# Binder mutations at the surface of a DUF4358 domain

The target was a DUF4358 domain-containing protein.

Target sequence: MPVTCSWSDGGSSKPSKNVDLSAFYSTITGKYEFGMLELADSGILDQMYAGLTGVSTEQMLVYVTFMSMNNGEFGLVQVKDSKDVDTVKAVFQARIDYMVGDGNGPGGAWYPGPTEQWQNNSRIVSNGNYVMMVVHENCADIVKEFNALF

Starting minibinder: QYNKKAVEKNFALKEFEANYLKKKYGKTREWKRFMRLMKKAKRRLKKGMTLEEVLETAAKLGKAFDAILFAN

Here is the predicted structure of the unmutated complex.
Amino acid sequence: MPVTCSWSDGGSSKPSKNVDLSAFYSTITGKYEFGMLELADSGILDQMYAGLTGVSTEQMLVYVTFMSMNNGEFGLVQVKDSKDVDTVKAVFQARIDYMVGDGNGPGGAWYPGPTEQWQNNSRIVSNGNYVMMVVHENCADIVKEFNALF
Amino acid sequence: QYNKKAVEKNFALKEFEANYLKKKYGKTREWKRFMRLMKKAKRRLKKGMTLEEVLETAAKLGKAFDAILFAN
């Protein structure tokens, strides 16, 4: 492979390694308690993750909760074009920013507990064309598991 | 003090969530109560509320919203 190829590290995060994000989601939610999550349809995405439905993807799995007191969310995206990785990260960051709010009233997370969870336990990571946002008390371990896929 | 536009956005998104749930829960008393409370809250916010009133209103709306899911 050329030294200037699309792989993102000195090792094996190359296009030939296909990651099944549905299988990863199932593995993680089997290990860690997220509460009641629902797969977002395009209507939910347009409201909560503005811009995301406009990105061309191979896989799109964004799971949300409507429960105010059990705020955990899990977004998993494989873009078709690497130029869109930063677009997806920006959409994910905008969601986190909305949920945290500005500190001078209720943010999108409504309550102090969920606000602290989004503020302290949200992570956005990518590897190649794969992007994850996770909100969970075990987010650091989940990031390690995500990165281990590559 | 608080950012009124940010609170309006929070109320609007919660109302969107309730409308999304209308097909499944729209005939429940909890859903109807939430919608009444939201209509009142939006009207009060436009007229002006103190930060304390906003926080009390949000807590009441959040409890009413969660009741839709817990009661059904």
């Amino acid at each position: 492979m050329p030294v200037t190829c699309s792989w993102s590290d000195g090792g094996s995060s190359k296009p030939s390694k296909n990651v099944d994000l549905s299988a990863f989601y199932s593995t993680i939610t089997g290990k860690y308690e997220f509460g009641m999550l629902e797969l977002a349809d395009s209507g939910i995405l347009d409201q909560m993750y503005a811009g995301l439905t406009g990105v061309s993807t191979e896989q799109m799995l964004v799971y949300v909760t409507f429960m105010s007191m059990n705020n955990g969310e899990f977004g998993l995206v494989q873009v078709k074009d690497s130029k869109d990785v930063d677009t997806v990260k920006a959409v994910f960051q905008a969601r986190i920013d909305y949920m945290v709010g500005d500190g001078n009233g209720p943010g999108g997370a409504w309550y102090p507990g969920p606000t602290e969870q989004w503020q302290n336990n949200s992570r956005i990571v990518s590897n190649g064309n794969y992007v994850m946002m996770v909100v969970h008390e075990n987010c650091a371990d989940i990031v390690k598991e995500f990165n281990a896929l590559f | 003090q608080y950012n009124k536009k940010a609170v309006e956005k929070n109320f609007a998104l919660k109302e969107f969530e309730a409308n999304y749930l209308k097909k499944k829960y729209g005939k429940t008393r909890e859903w109807k109560r939430f919608m009444r409370l939201m209509k009142k809250a939006k009207r009060r916010l436009k007229k002006g509320m103190t930060l304390e009133e906003v926080l009390e209103t949000a807590a009441k709306l959040g409890k009413a919203f969660d009741a839709i899911l817990f009661a059904n």

Every structure and outcome below reflects a computed view of the interface, not an experiment.

1. The predicted effect of p.Asn10His/p.Tyr20Arg on target engagement was neutral relative to the starting design. In the binder's first helix, His10 kept hydrogen bonds to target Tyr98 and the Pro106 backbone, but packed against Gly107 and Gly108 instead of bonding to Gly107. Arg20 formed a salt bridge with target Asp41, while it and binder Leu21 lost touch with target Phe66. Gains and losses may have cancelled, and neither mutation was kept.

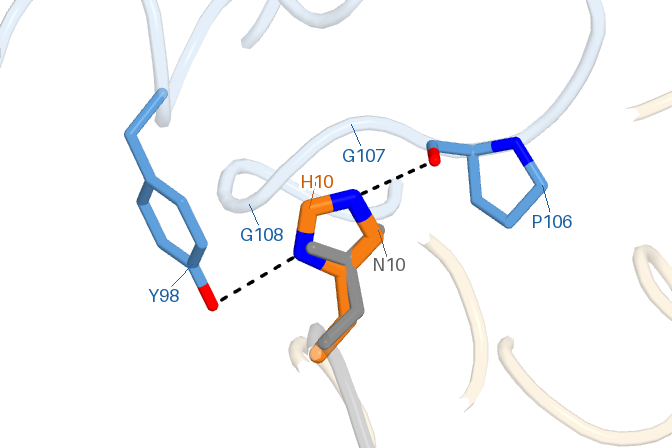
Binder p.Asn10His beside target Tyr98 and Pro106 to Gly108, with the old side chain gray, the new one orange and target residues blue. The close-ups each come from a single predicted structure, whose polar contacts are dashed; the text counts only contacts that most of the models share.

2. Next came p.Phe11Arg, and predicted affinity for the target worsened sharply. Binder Phe11 had lain against target Trp110, but with arginine the complex could not be placed reliably. A flexible, charged side chain was presumably a poor substitute for an aromatic ring against the indole.

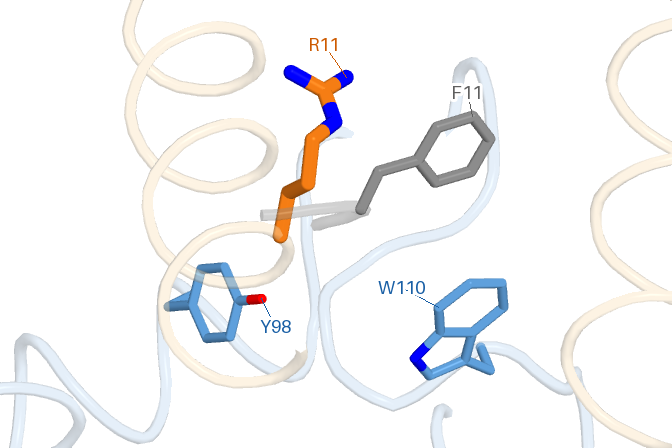
p.Phe11Arg, overlaid on the earlier pose, with target Tyr98 and Trp110.

3. Predicted affinity after p.Tyr20Lys stood below that of the starting design. Binder Tyr20 had hydrogen-bonded to target Asp41 and packed against Asp41, Ile44 and Phe66. Lysine formed a salt bridge with Asp41 but packed only against Ile44. In this setting, the charge pair apparently did not make up for the ring's broader contact.

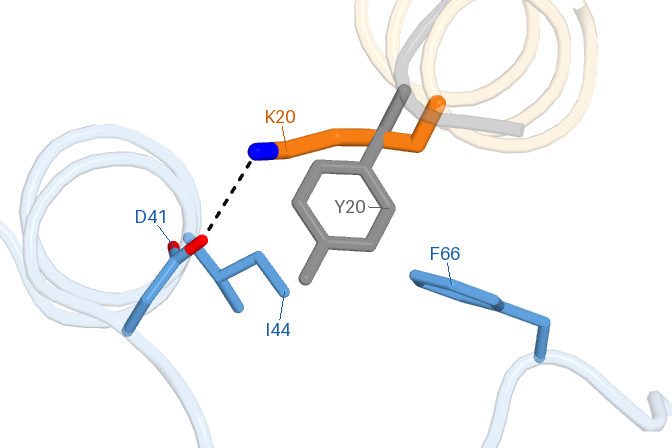
p.Tyr20Lys with target Asp41, Ile44 and Phe66.

4. In the p.Lys9Gln/p.Asp66Ser variant, computed affinity decreased greatly. Binder Lys9 had rested on target Tyr98, which glutamine only grazed. In the third helix, Asp66 had packed against target Met67 and Ser68 and hydrogen-bonded to Ser68, whereas serine scarcely reached the target. Other contacts shifted too, including a lost bond from binder Tyr20 to target Asp41. Either shortened side chain could have been responsible.

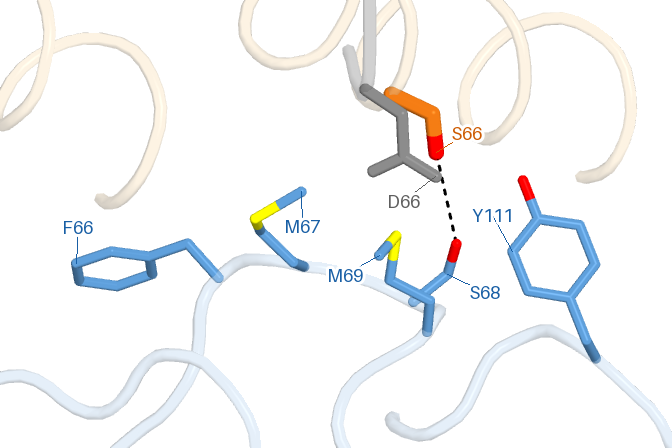
p.Asp66Ser with target Phe66 to Met69 and Tyr111.

5. The effect of p.Ala59Gln on modelled engagement was negligible. Binder Ala59, in the third helix, had only brushed target Tyr111. Glutamine packed against that residue and added a hydrogen bond involving the backbone. These extra contacts brought no clear benefit, so the starting design remained the best design so far.

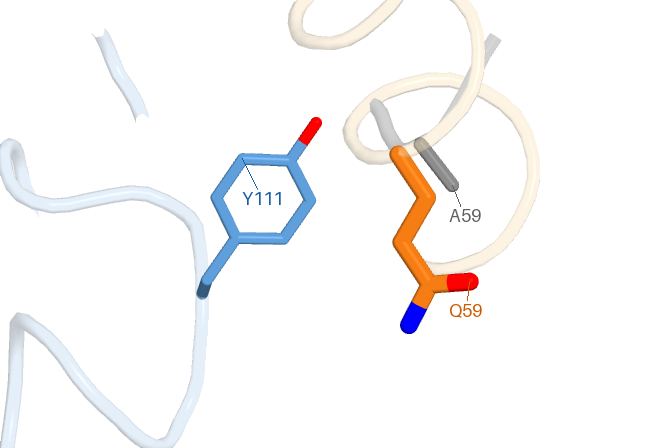
p.Ala59Gln with target Tyr111.

6. With p.Phe11Asn/p.Asp66Phe, expected affinity for the target worsened severely. The mutations removed the binder's aromatic ring beside target Trp110 and its carboxylate beside target Ser68, and no dependable arrangement of the complex emerged. Their effects could not be separated, although each position had already been changed in a variant that fared badly.

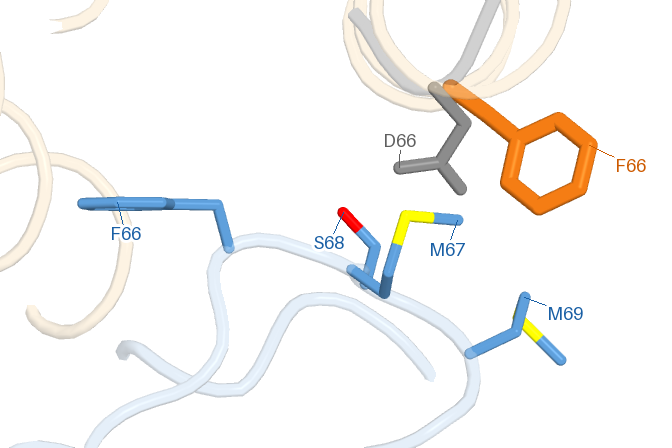
p.Asp66Phe, overlaid on the earlier pose, with target Phe66 to Met69.

7. Predicted affinity after p.Gly62Ala/p.Leu69Tyr stood above that of the starting design. Binder Gly62 had made little contact, whereas alanine, which also favors helices, packed against target Trp110 and Tyr111. Tyr69 kept leucine's contact with target Met67 and exchanged Phe66 for Met36. Among other shifts, binder Lys14 and Asp66 gained hydrogen bonds to the backbones of target Phe66 and Met69, respectively. Neither mutation could be credited alone, and both were carried forward.

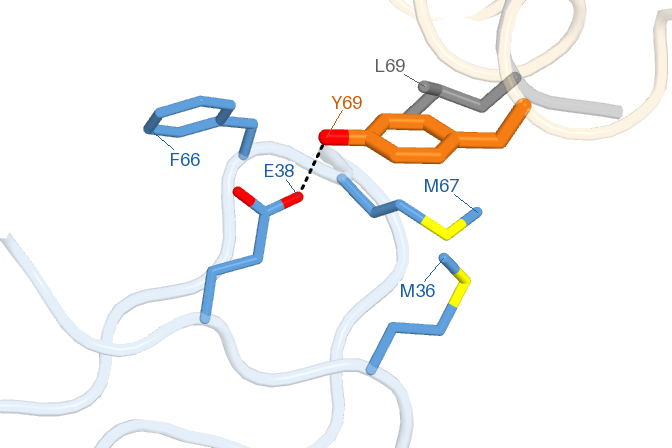
p.Leu69Tyr with target Met36, Glu38, Phe66 and Met67.

8. In the p.Phe16Thr variant, computed affinity fell far below that of the best design so far. Binder Phe16, in the first helix, had covered Ile44 and Gln47 on a target helix. Threonine reached only Gln47. The likely cost was the lost hydrophobic contact with Ile44, perhaps compounded by threonine's weaker preference for helices.

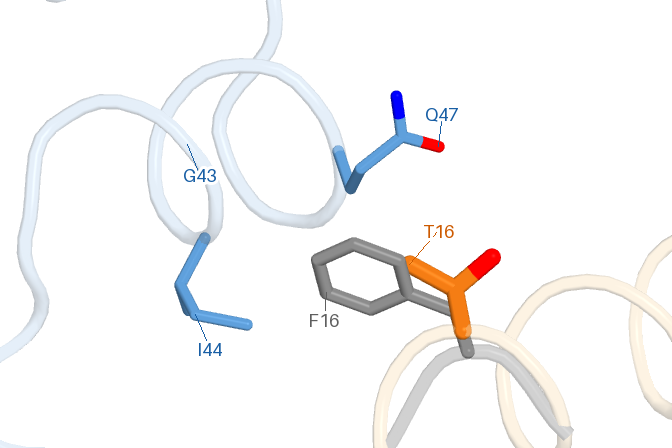
p.Phe16Thr with target Gly43, Ile44 and Gln47.

9. The predicted effect of p.Phe16Tyr on engagement was minimal. Tyrosine preserved the packing against target Ile44 and Gln47, and binder Tyr20 gained contact with target Asp41. Taken with the threonine result, this suggested that the ring mattered and the hydroxyl added little. Phe16 stayed.

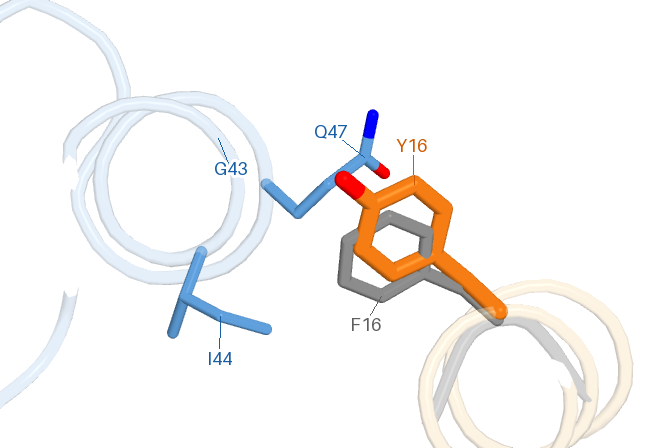
p.Phe16Tyr with target Gly43, Ile44 and Gln47.

10. With p.Tyr20Ala, modelled affinity for the target was maintained. In the best design so far, binder Tyr20 packed against target Ile44 and Phe66 without bonding to Asp41. Alanine retained only the Phe66 contact, while binder Lys14 gained a hydrogen bond to target Ser68. A large side chain therefore seemed dispensable in this background, but the mutation was not adopted.

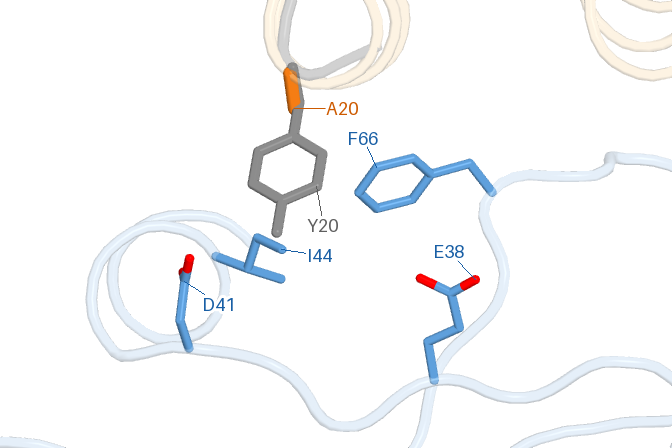
p.Tyr20Ala with target Glu38, Asp41, Ile44 and Phe66.

11. Predicted affinity after p.Lys14Arg/p.Tyr20Lys stood level with that of the best design so far. Arg14 kept lysine's packing on target Trp110 and its bond to the Phe66 backbone, and added a bond to Ser68. Lys20 paired with target Asp41 and, unlike in variant 3, still touched Phe66. That contact, the arginine or the changed background might explain why lysine was now tolerated. Neither mutation was kept.

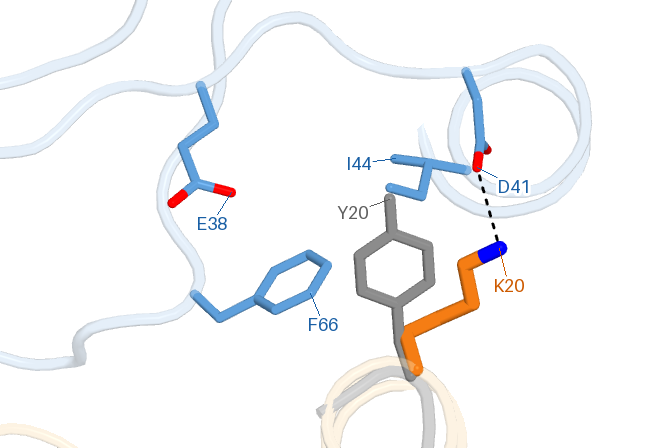
p.Tyr20Lys with target Glu38, Asp41, Ile44 and Phe66.

12. In the p.Glu17Met variant, computed affinity increased over the best design so far. Glu17, in the binder's first helix, had placed a charged side chain against target Phe66. Methionine packed against both Phe66 and Met48, and probably suited this nonpolar patch because it had no charge to strip of water. Binder Lys14 and Asp66 also gained hydrogen bonds to target Ser68. Met17 was carried forward.

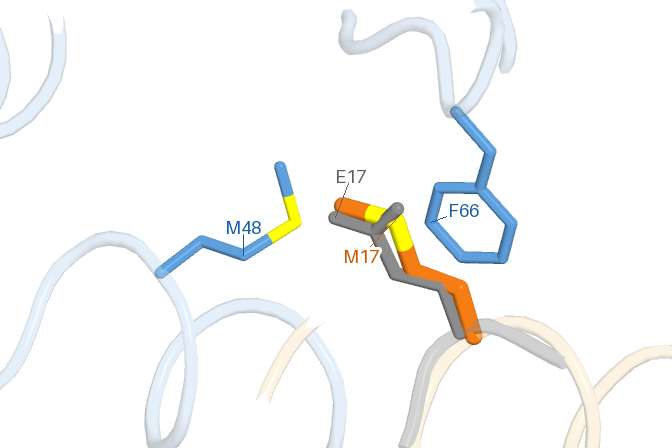
p.Glu17Met with target Met48 and Phe66.

13. The effect of p.Ala6Lys on predicted engagement was negligible. Ala6, early in the binder's first helix, had no persistent target contact, while lysine formed a salt bridge with target Asp102. Charge pairs at the rim of an interface compete with water, which may explain the lack of gain. Ala6 was retained.

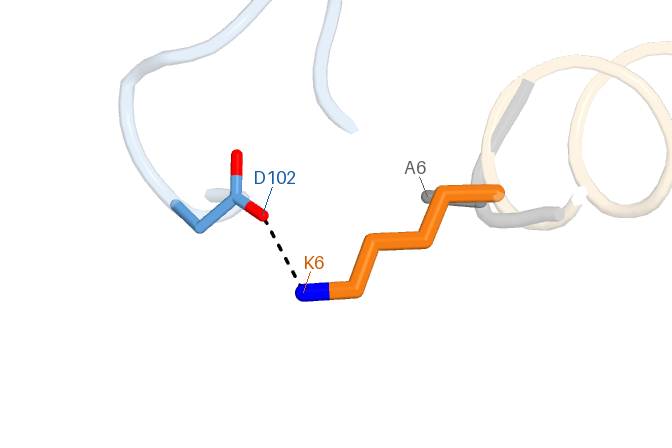
p.Ala6Lys with target Asp102.

14. With p.Lys14His/p.Ala58Phe, expected affinity for the target worsened greatly. His14 still touched target Trp110 but lost lysine's hydrogen bonds to Ser68 and the Phe66 backbone. Phe58 met the same target residues as alanine, Pro106 and Trp110, while binder Val7 and Asn10 lost their hold on Pro106. Histidine's shorter reach, crowding by phenylalanine or both could have caused the decline.

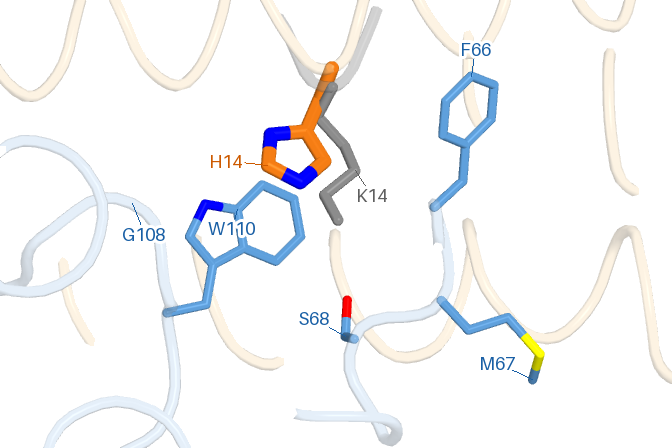
p.Lys14His with target Phe66, Met67, Ser68, Gly108 and Trp110.

15. Predicted affinity after p.Lys14Gln stood far below that of the best design so far. Glutamine kept none of lysine's contacts with target Phe66, Ser68 and Trp110. Binder Val7 and Ala58 also came away from target Pro106, and binder Leu61 from target Trp110. This single mutation suggested that position 14 needed a long, positively charged hydrogen-bond donor, consistent with the earlier tolerance of arginine.

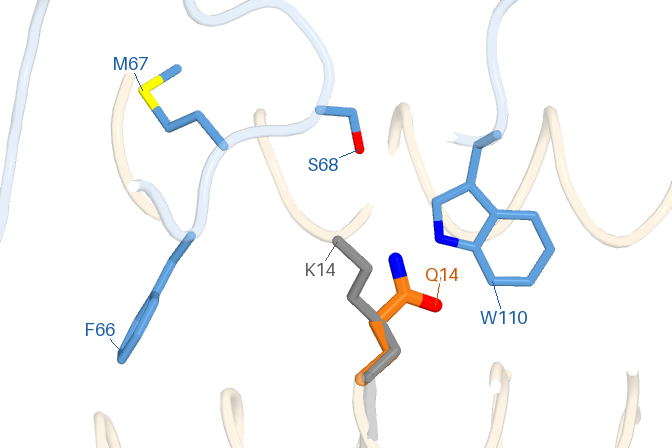
p.Lys14Gln with target Phe66, Met67, Ser68 and Trp110.

16. In the p.Leu61Arg variant, computed affinity decreased steeply. Like leucine, arginine packed against target Trp110 from the third helix. However, binder Lys14 and Asp66 lost their bonds to the backbones of target Phe66 and Met69, and new polar contacts with target Glu38 did not compensate. A charge in this hydrophobic position may have shifted the binder, though the local contact alone did not explain the loss.

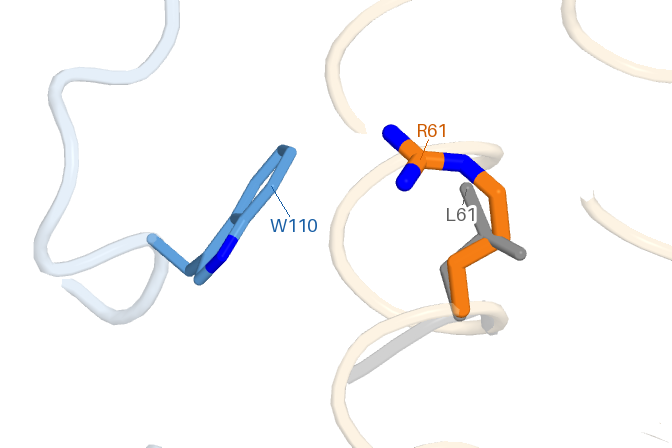
p.Leu61Arg with target Trp110.

17. The predicted effect of p.Asn10Gln on engagement was an improvement over the best design so far. The longer amide kept its bond to the target Pro106 backbone and its packing against Tyr98 and Trp110. It exchanged bonds to target Tyr98 and Gly107 for a bond to Trp110 and packing against Gly108. Binder Asn3 also formed a backbone-to-backbone bond with target Asn104. The extra methylene may have fitted this loop better, and Gln10 was kept.

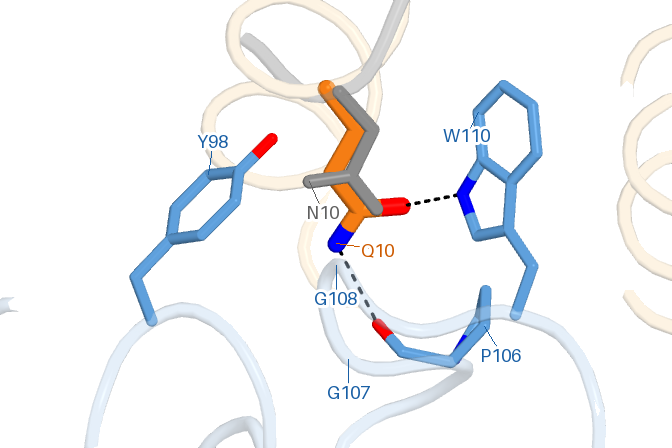
p.Asn10Gln with target Tyr98, Pro106 to Gly108 and Trp110.

The best design overall carried p.Asn10Gln/p.Glu17Met/p.Gly62Ala/p.Leu69Tyr. Its interface was modelled with confidence, and its predicted affinity was far above that of the starting design.

Final minibinder: QYNKKAVEKQFALKEFMANYLKKKYGKTREWKRFMRLMKKAKRRLKKGMTLEEVLETAAKLAKAFDAIYFAN

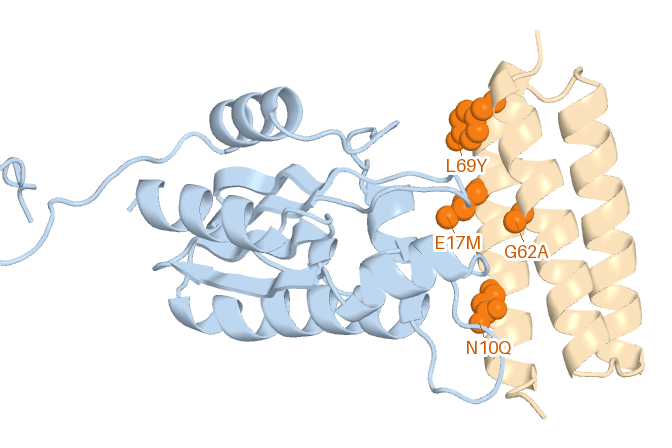
The final complex, with the target pale blue, the binder pale orange and side chains that differ from the start as orange spheres.

The predictions favored a binder that surrounded target Trp110 with nonpolar side chains, notably Phe11 and Leu61, with alanine at positions 58 and 62. Over target Ile44, Met48 and Phe66, they favored an aromatic ring at binder position 16 and methionine at 17. Binder Tyr69, beside target Met36 and Met67, was favored together with Ala62.

The preferred polar residues bonded to the target's loops: binder Gln10 to target Pro106 and Trp110, and binder Lys14 and Asp66 to the stretch from target Phe66 to Met69. Arginine also appeared acceptable at position 14, while tolerance at position 20 seemed to depend on the rest of the design.

The predictions argued against arginine at binder positions 11 or 61, threonine at 16 and glutamine at 14. Replacing binder Asp66 also looked risky, though it was never tested alone. Salt bridges to target Asp41 or Asp102 brought no predicted gain, so close nonpolar packing and well-placed hydrogen bonds to the loops appeared to serve this target better.